Engineer: The target is a Fic family toxin from a Veillonellaceae toxin-antitoxin system: MGNDLYPSLYDKAAQLCYGIANNHPFIDGNKRTALHSMYVYLIINGYDITASQQDVENLIINVAAGNITNTELAYWLKVNTKEITRN

The starting nanobody, numbered sequentially, is: EVQLVESGGGLVQPGGSLRLSCAASGGTFSTFVIGWFRQAPGKEREFVAAIIVEDGFTAYADSVKGRFTISADNSKNTAYLQMNSLKPEDTAVYYCAKLGYGEDNDWGQGTLVTVSS

Predicted complex (target, then binder):
Amino acid sequence: MGNDLYPSLYDKAAQLCYGIANNHPFIDGNKRTALHSMYVYLIINGYDITASQQDVENLIINVAAGNITNTELAYWLKVNTKEITRN
Amino acid sequence: EVQLVESGGGLVQPGGSLRLSCAASGGTFSTFVIGWFRQAPGKEREFVAAIIVEDGFTAYADSVKGRFTISADNSKNTAYLQMNSLKPEDTAVYYCAKLGYGEDNDWGQGTLVTVSS
């Protein structure tokens, strides 16, 4: 299930992150939980994030602040992930 | 450069338990994301469990939830996979990997777990 799964995977990861990040805006742990839940979803599906940890943390801050739409988040994931492979 | 060495595999009867270790050297272990994967003969490698070492956030494949527990000990630079209530379908080579942002994954050599009567 190659390229046809990529949009759905990234859309679902973005929806999960967005929902957690914005579900309880007054709870300090929401951004960390959103990041972890998104990342775990990717890992379970065989993908790892290639951007730096700081870049991912900044991304989640912008999602929570409303500066990045769900669609923009999904595209960011598309360009900043790779399959987990053994070399 | 990060090196990972798995240990703890072996032969066990159904219903038994094993604890796998993933000892890391190099890098800063507290910043690692450690994943366990397994591959049975003739099958694709599948995800088993992961831990974000910094804060202990864990995830599990549905097939092992309630039976396996991943943990990490920063003082020993080691992640563990406690496997309880083992089944024949858990038979596989188990690999640990360092996952993470912005770097290639590092993999251990694997340790064989055989669950058989």

Analyst: All structures and binding changes here are computed, not measured.

Engineer: In the binder's CDR3, Leu99 touches target Ile43, Tyr101 lies against target Tyr39, Ile49, Ser52, Gln53 and Val56, and Gly102 hydrogen-bonds backbone to backbone with target Ile49, Thr50 and Ala51. Would I regret ordering L99F, Y101G and G102V?

Analyst: Probably; predicted binding gets worse. Phe99 adds target Asp48 and Ile84, but Gly101 and Val102 only graze the target. Losing the ring and backbone bonds likely outweighs that gain.

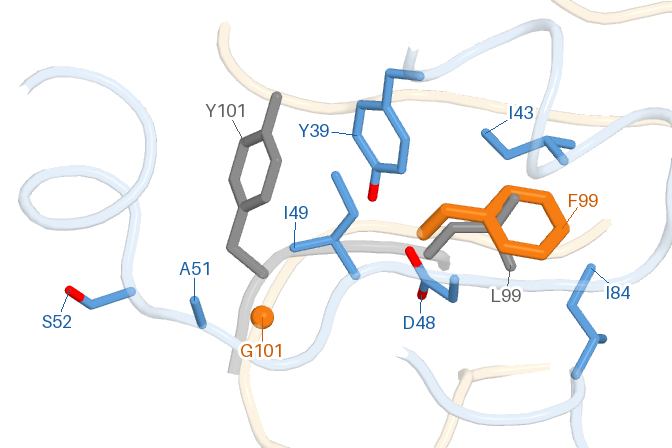
Y101G and L99F near target Tyr39, Ile43 and Ile49, with old side chains gray, new ones orange and target residues blue. Each close-up shows one of several predicted models, with close polar atoms joined by dashes; some don't hold up in repeat predictions, and the text doesn't count them.

Engineer: Binder Gly100's backbone bonds to target Tyr39 and Asp48. Is the L99F, G100N, Y101R variant worse than the current lead?

Analyst: Yes, it's predicted to be worse. Asn100 keeps only the Asp48 bond, and Arg101 touches just target Tyr39 and Val56. Arginine may fit less snugly than a ring, though the swaps aren't separated.

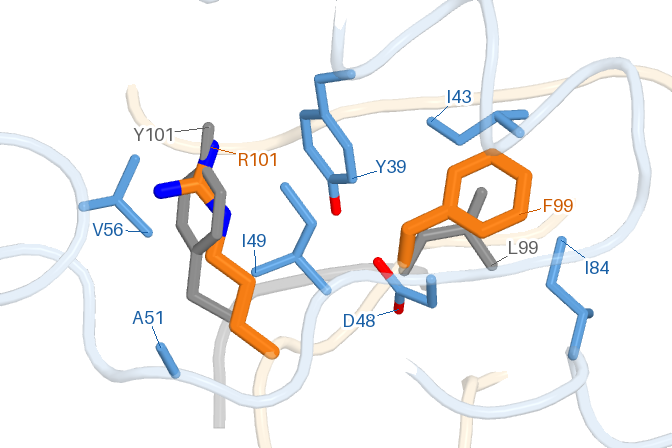
Y101R and L99F near target Tyr39, Ile43 and Val56.

Engineer: Binder Val33, in CDR1, touches target Tyr39, as Tyr101 does. Tell me if V33T with Y101H compromises binding.

Analyst: No, predicted binding is intact. Thr33 keeps that contact and His101 hydrogen-bonds to target Gln53, while binder Gly102 loses its bonds to target Ile49 and Ala51. Gains and losses may cancel.

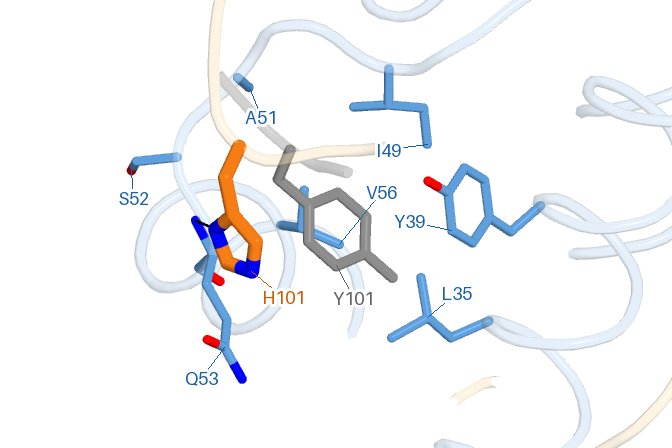
Y101H near target Tyr39, Gln53 and Val56.

Engineer: Binder Glu103, in CDR3, has no steady contact. With E103S, does the binder hold on any differently?

Analyst: Not really; the modelled hold is about the same. Serine finds no lasting partner either, which probably explains it.

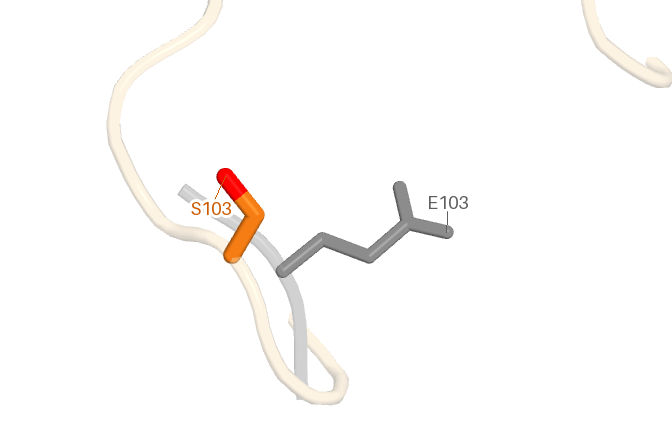
E103S, with no target residue close enough to draw.

Engineer: Is G102Q with E103S an upgrade, replacing the glycine that pairs with the target's backbone?

Analyst: No, it's a large predicted downgrade, with no reliable binding arrangement. Since E103S alone is neutral, suspicion falls on glutamine disturbing that pairing in this setting.

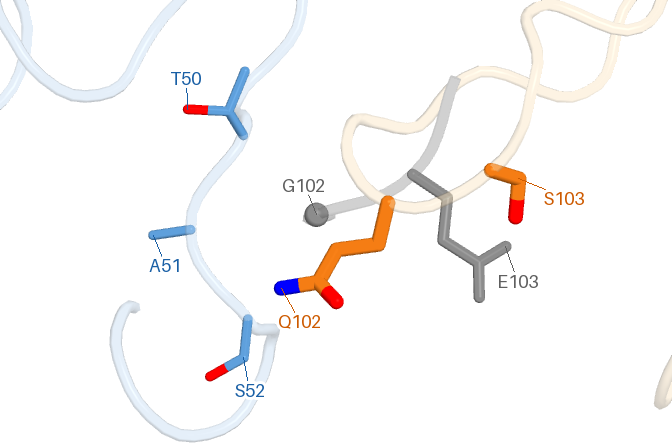
G102Q and E103S overlaid on the lead's pose, near target Thr50, Ala51 and Ser52.

Engineer: L99Q and G100L, where the binder meets target Ile43, Tyr39 and Asp48: good idea or bad idea?

Analyst: Bad idea; predicted binding drops sharply, and the placement is uncertain. Polar glutamine may suit Ile43 poorly, and leucine may crowd the glycine's spot.

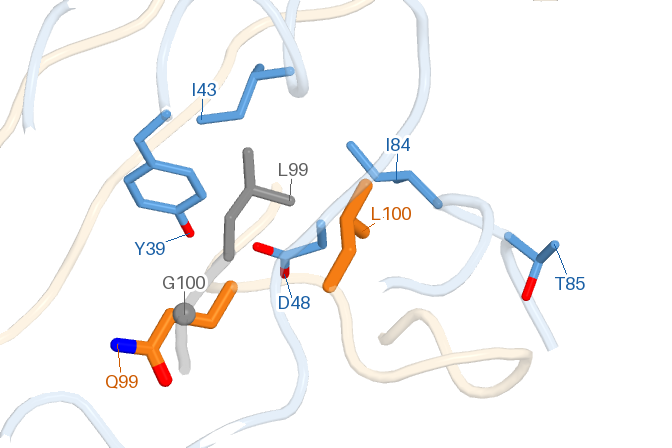
L99Q and G100L overlaid on the lead's pose, near target Tyr39, Ile43 and Asp48.

Engineer: Would I regret Y101F with G102P, changing the binder pair along target Ile49 to Gln53?

Analyst: Probably; predicted binding is far worse, with no dependable docking. Proline restricts the backbone and lacks an amide hydrogen, which could break the pairing, but the lost tyrosine hydroxyl isn't ruled out.

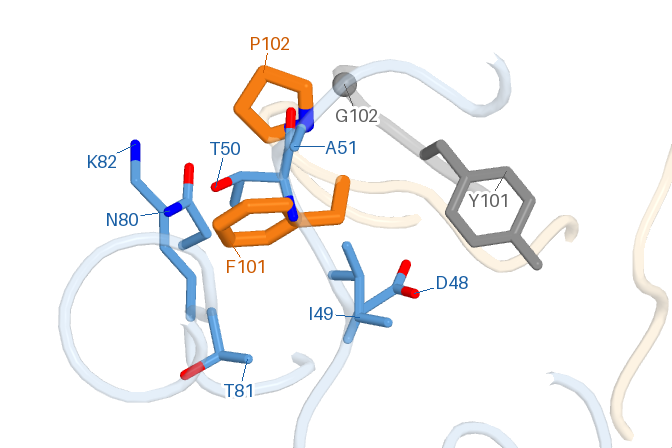
Y101F and G102P overlaid on the lead's pose, near target Ile49, Thr50 and Ala51.

Engineer: Is L99I alone, beside target Ile43, worse than the current lead?

Analyst: Yes, far worse in the prediction, which settles on no clear complex. Contacts don't explain it; branching nearer the backbone might distort the loop.

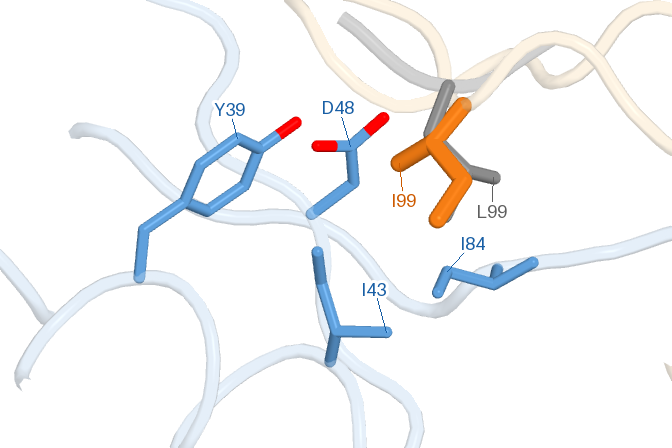
L99I overlaid on the lead's pose, near target Ile43, Asp48 and Ile84.

Engineer: Binder Asp55, in CDR2, hydrogen-bonds to target His36. Tell me if D55E compromises binding alongside G102D, at the backbone-pairing glycine.

Analyst: Yes, predicted binding is badly compromised, leaving no trustworthy structure. Either the longer acid at 55 or the new charge at 102 could be responsible.

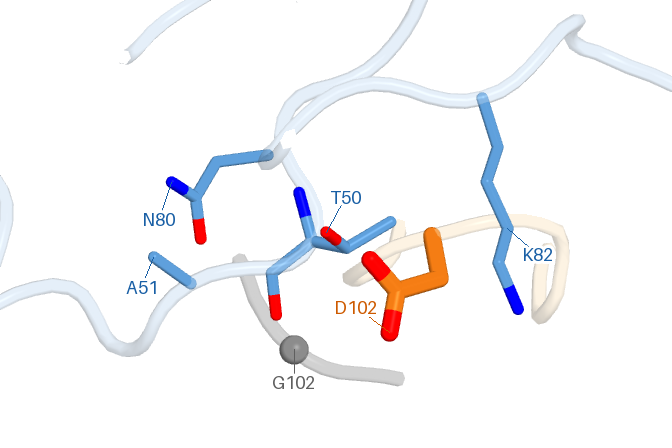
G102D overlaid on the lead's pose, near target Thr50, Ala51 and Lys82.

Engineer: With only G100N, at the glycine bonded to target Tyr39 and Asp48, does the hold change?

Analyst: Yes, the modelled hold weakens greatly and the position becomes uncertain. Glycine's small size or flexibility probably matters, although asparagine does dock when accompanied by L99F and Y101R.

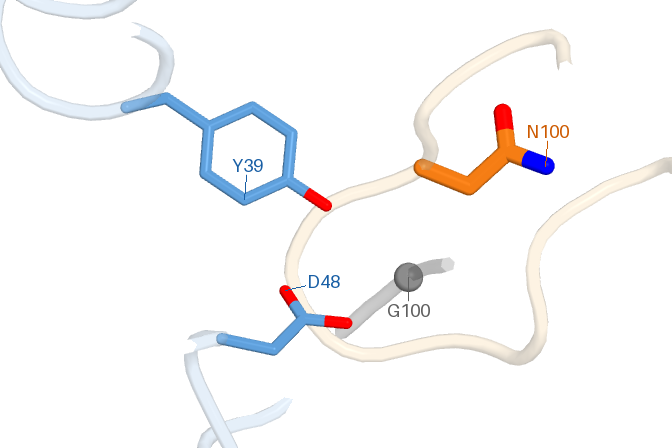
G100N near target Tyr39 and Asp48.

Engineer: Binder Ile52, in CDR2, touches target His36. Is I52S an upgrade together with V33F, beside target Tyr39, and G102W, beside target Thr50?

Analyst: No, it's a steep predicted downgrade without a convincing fit. Added bulk or lost hydrophobic contact could each contribute.

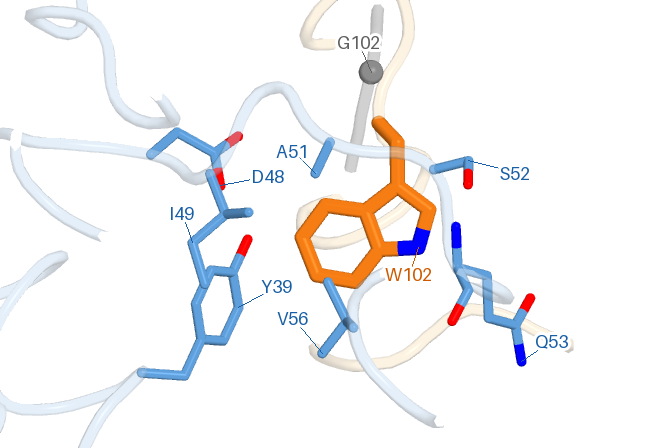
G102W near target Ile49, Ala51 and Ser52.

Engineer: Binder Val53 and Gly56, in CDR2, have no steady contacts, unlike Gly102. V53I, G56D and G102Q: good idea or bad idea?

Analyst: Good idea; predicted affinity rises, and this becomes the current lead. Ile53 and Asp56 make no lasting contact, and Gln102 only brushes the target. But binder Tyr101 takes over the backbone bond to target Ile49, and binder Asp55 now lies against target Arg32 and His36. The CDR2 swaps may help indirectly, given G102Q's earlier showing, but none is isolated.

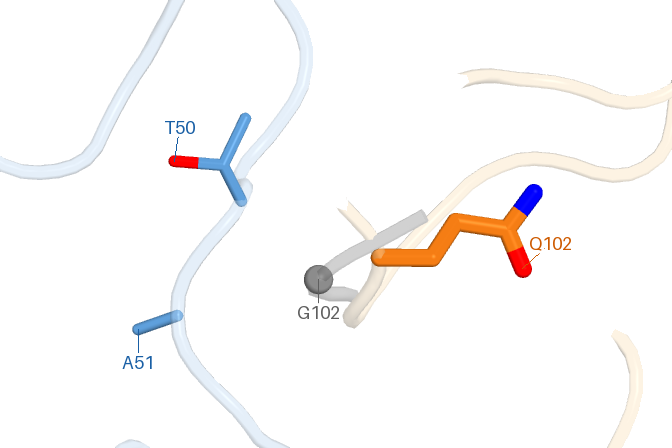
G102Q near target Thr50 and Ala51.

Engineer: Binder Asp55 now forms a salt bridge with target Arg32 and still bonds to His36. Would I regret D55K?

Analyst: Probably; predicted binding falls steeply, with no credible placement. Lysine likely replaces attraction to Arg32 with repulsion.

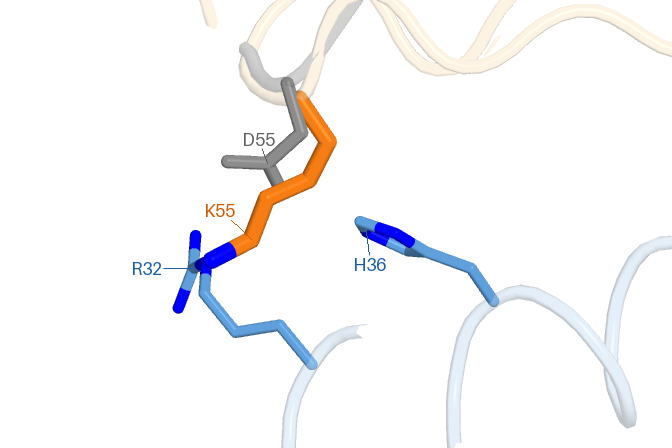
D55K overlaid on the lead's pose, near target Arg32 and His36.

Engineer: Binder Val33 still touches target Tyr39, while Tyr101 bonds to target Ile49 and rests against Ser52, Gln53 and Val56. Is V33T with Y101H worse than the current lead?

Analyst: No, it's predicted to be better, and both carry forward. Those contacts remain, and His101 adds a hydrogen bond to target Ala51's backbone. This pair was neutral earlier, so its value seems to depend on the surrounding loops.

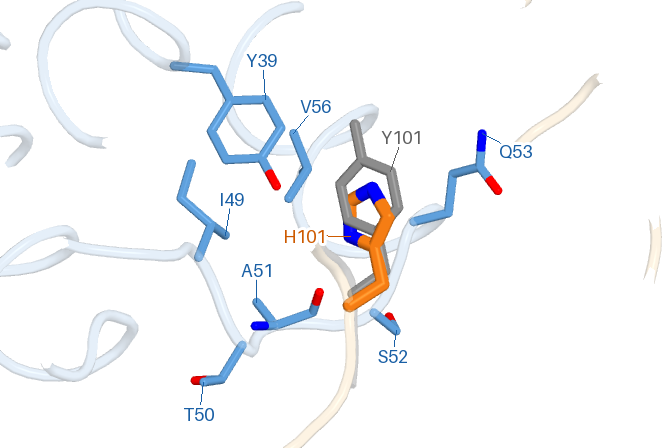
Y101H near target Ile49, Ala51, Gln53 and Val56.

Engineer: Binder Asn105, in CDR3, hydrogen-bonds to target Asp48. Tell me if N105P compromises binding.

Analyst: It doesn't; it strengthens predicted binding, giving a new lead. Pro105 only skims target Ile84 and Thr85, and binder Glu103 loses a backbone bond to target Lys82. However, binder Leu99 reaches Asp48 and His101 bonds to target Gln53's backbone. Proline may hold the loop in a favorable shape.

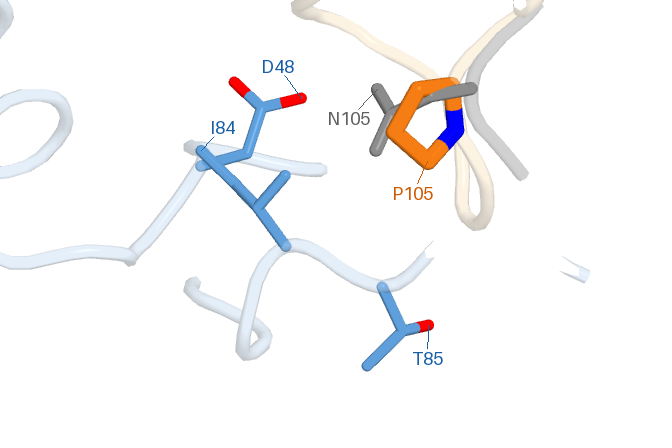
N105P near target Asp48, Ile84 and Thr85.

Engineer: Binder His101 bonds to the target backbone at Ile49, Ala51 and Gln53, while Gln102 grazes Ile49 and Thr50. With H101Y and Q102G, does the hold change?

Analyst: Yes, the predicted hold weakens, so the lead stays. Tyr101 gains contact with target Leu35 and Tyr39, and Gly102 pairs with the target backbone again. But histidine's bonds go, along with binder Leu99's and Gly100's contacts with target Asp48 and binder Glu103's salt bridge to target Lys82. Those losses probably dominate.

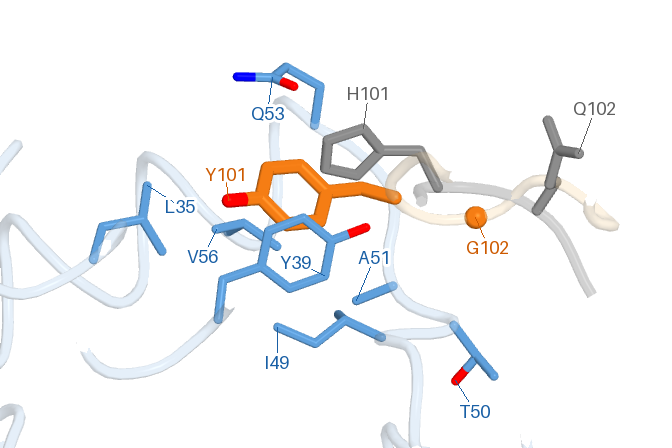
H101Y and Q102G near target Tyr39, Ile49 and Ala51.

Engineer: Which design is best overall?

Analyst: The one carrying V33T, V53I, G56D, Y101H, G102Q and N105P, predicted to bind far better than the start: EVQLVESGGGLVQPGGSLRLSCAASGGTFSTFTIGWFRQAPGKEREFVAAIIIEDDFTAYADSVKGRFTISADNSKNTAYLQMNSLKPEDTAVYYCAKLGHQEDPDWGQGTLVTVSS

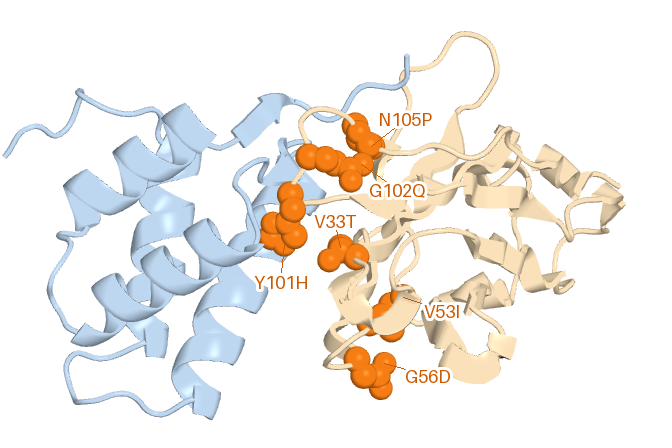
The final complex, target pale blue and binder pale orange, with changed side chains as orange spheres.

Engineer: What does this target want from a binder?

Analyst: The predictions favor a CDR3 that hydrogen-bonds along target Asp48 to Gln53, with leucine at binder position 99, glycine at 100, histidine at 101 in the final setting, and proline at 105. They favor binder Asp55 facing target Arg32 and His36, and the final model pairs binder Glu103 and Asp104 with target Lys82.

Hydrophobic binder residues Phe47, Ile52 and Phe57 cover the target helix from His36 to Ile44, while framework Phe37, Tyr95 and Trp107 meet target Ile84 to Arg86, though no swap tests these individually.

The predictions argue against lysine at binder position 55, isoleucine at 99 and side chains at 100. Changes at 102 need care: glutamine is favored only in combination, and designs with valine, proline, aspartate or tryptophan there all fare worse.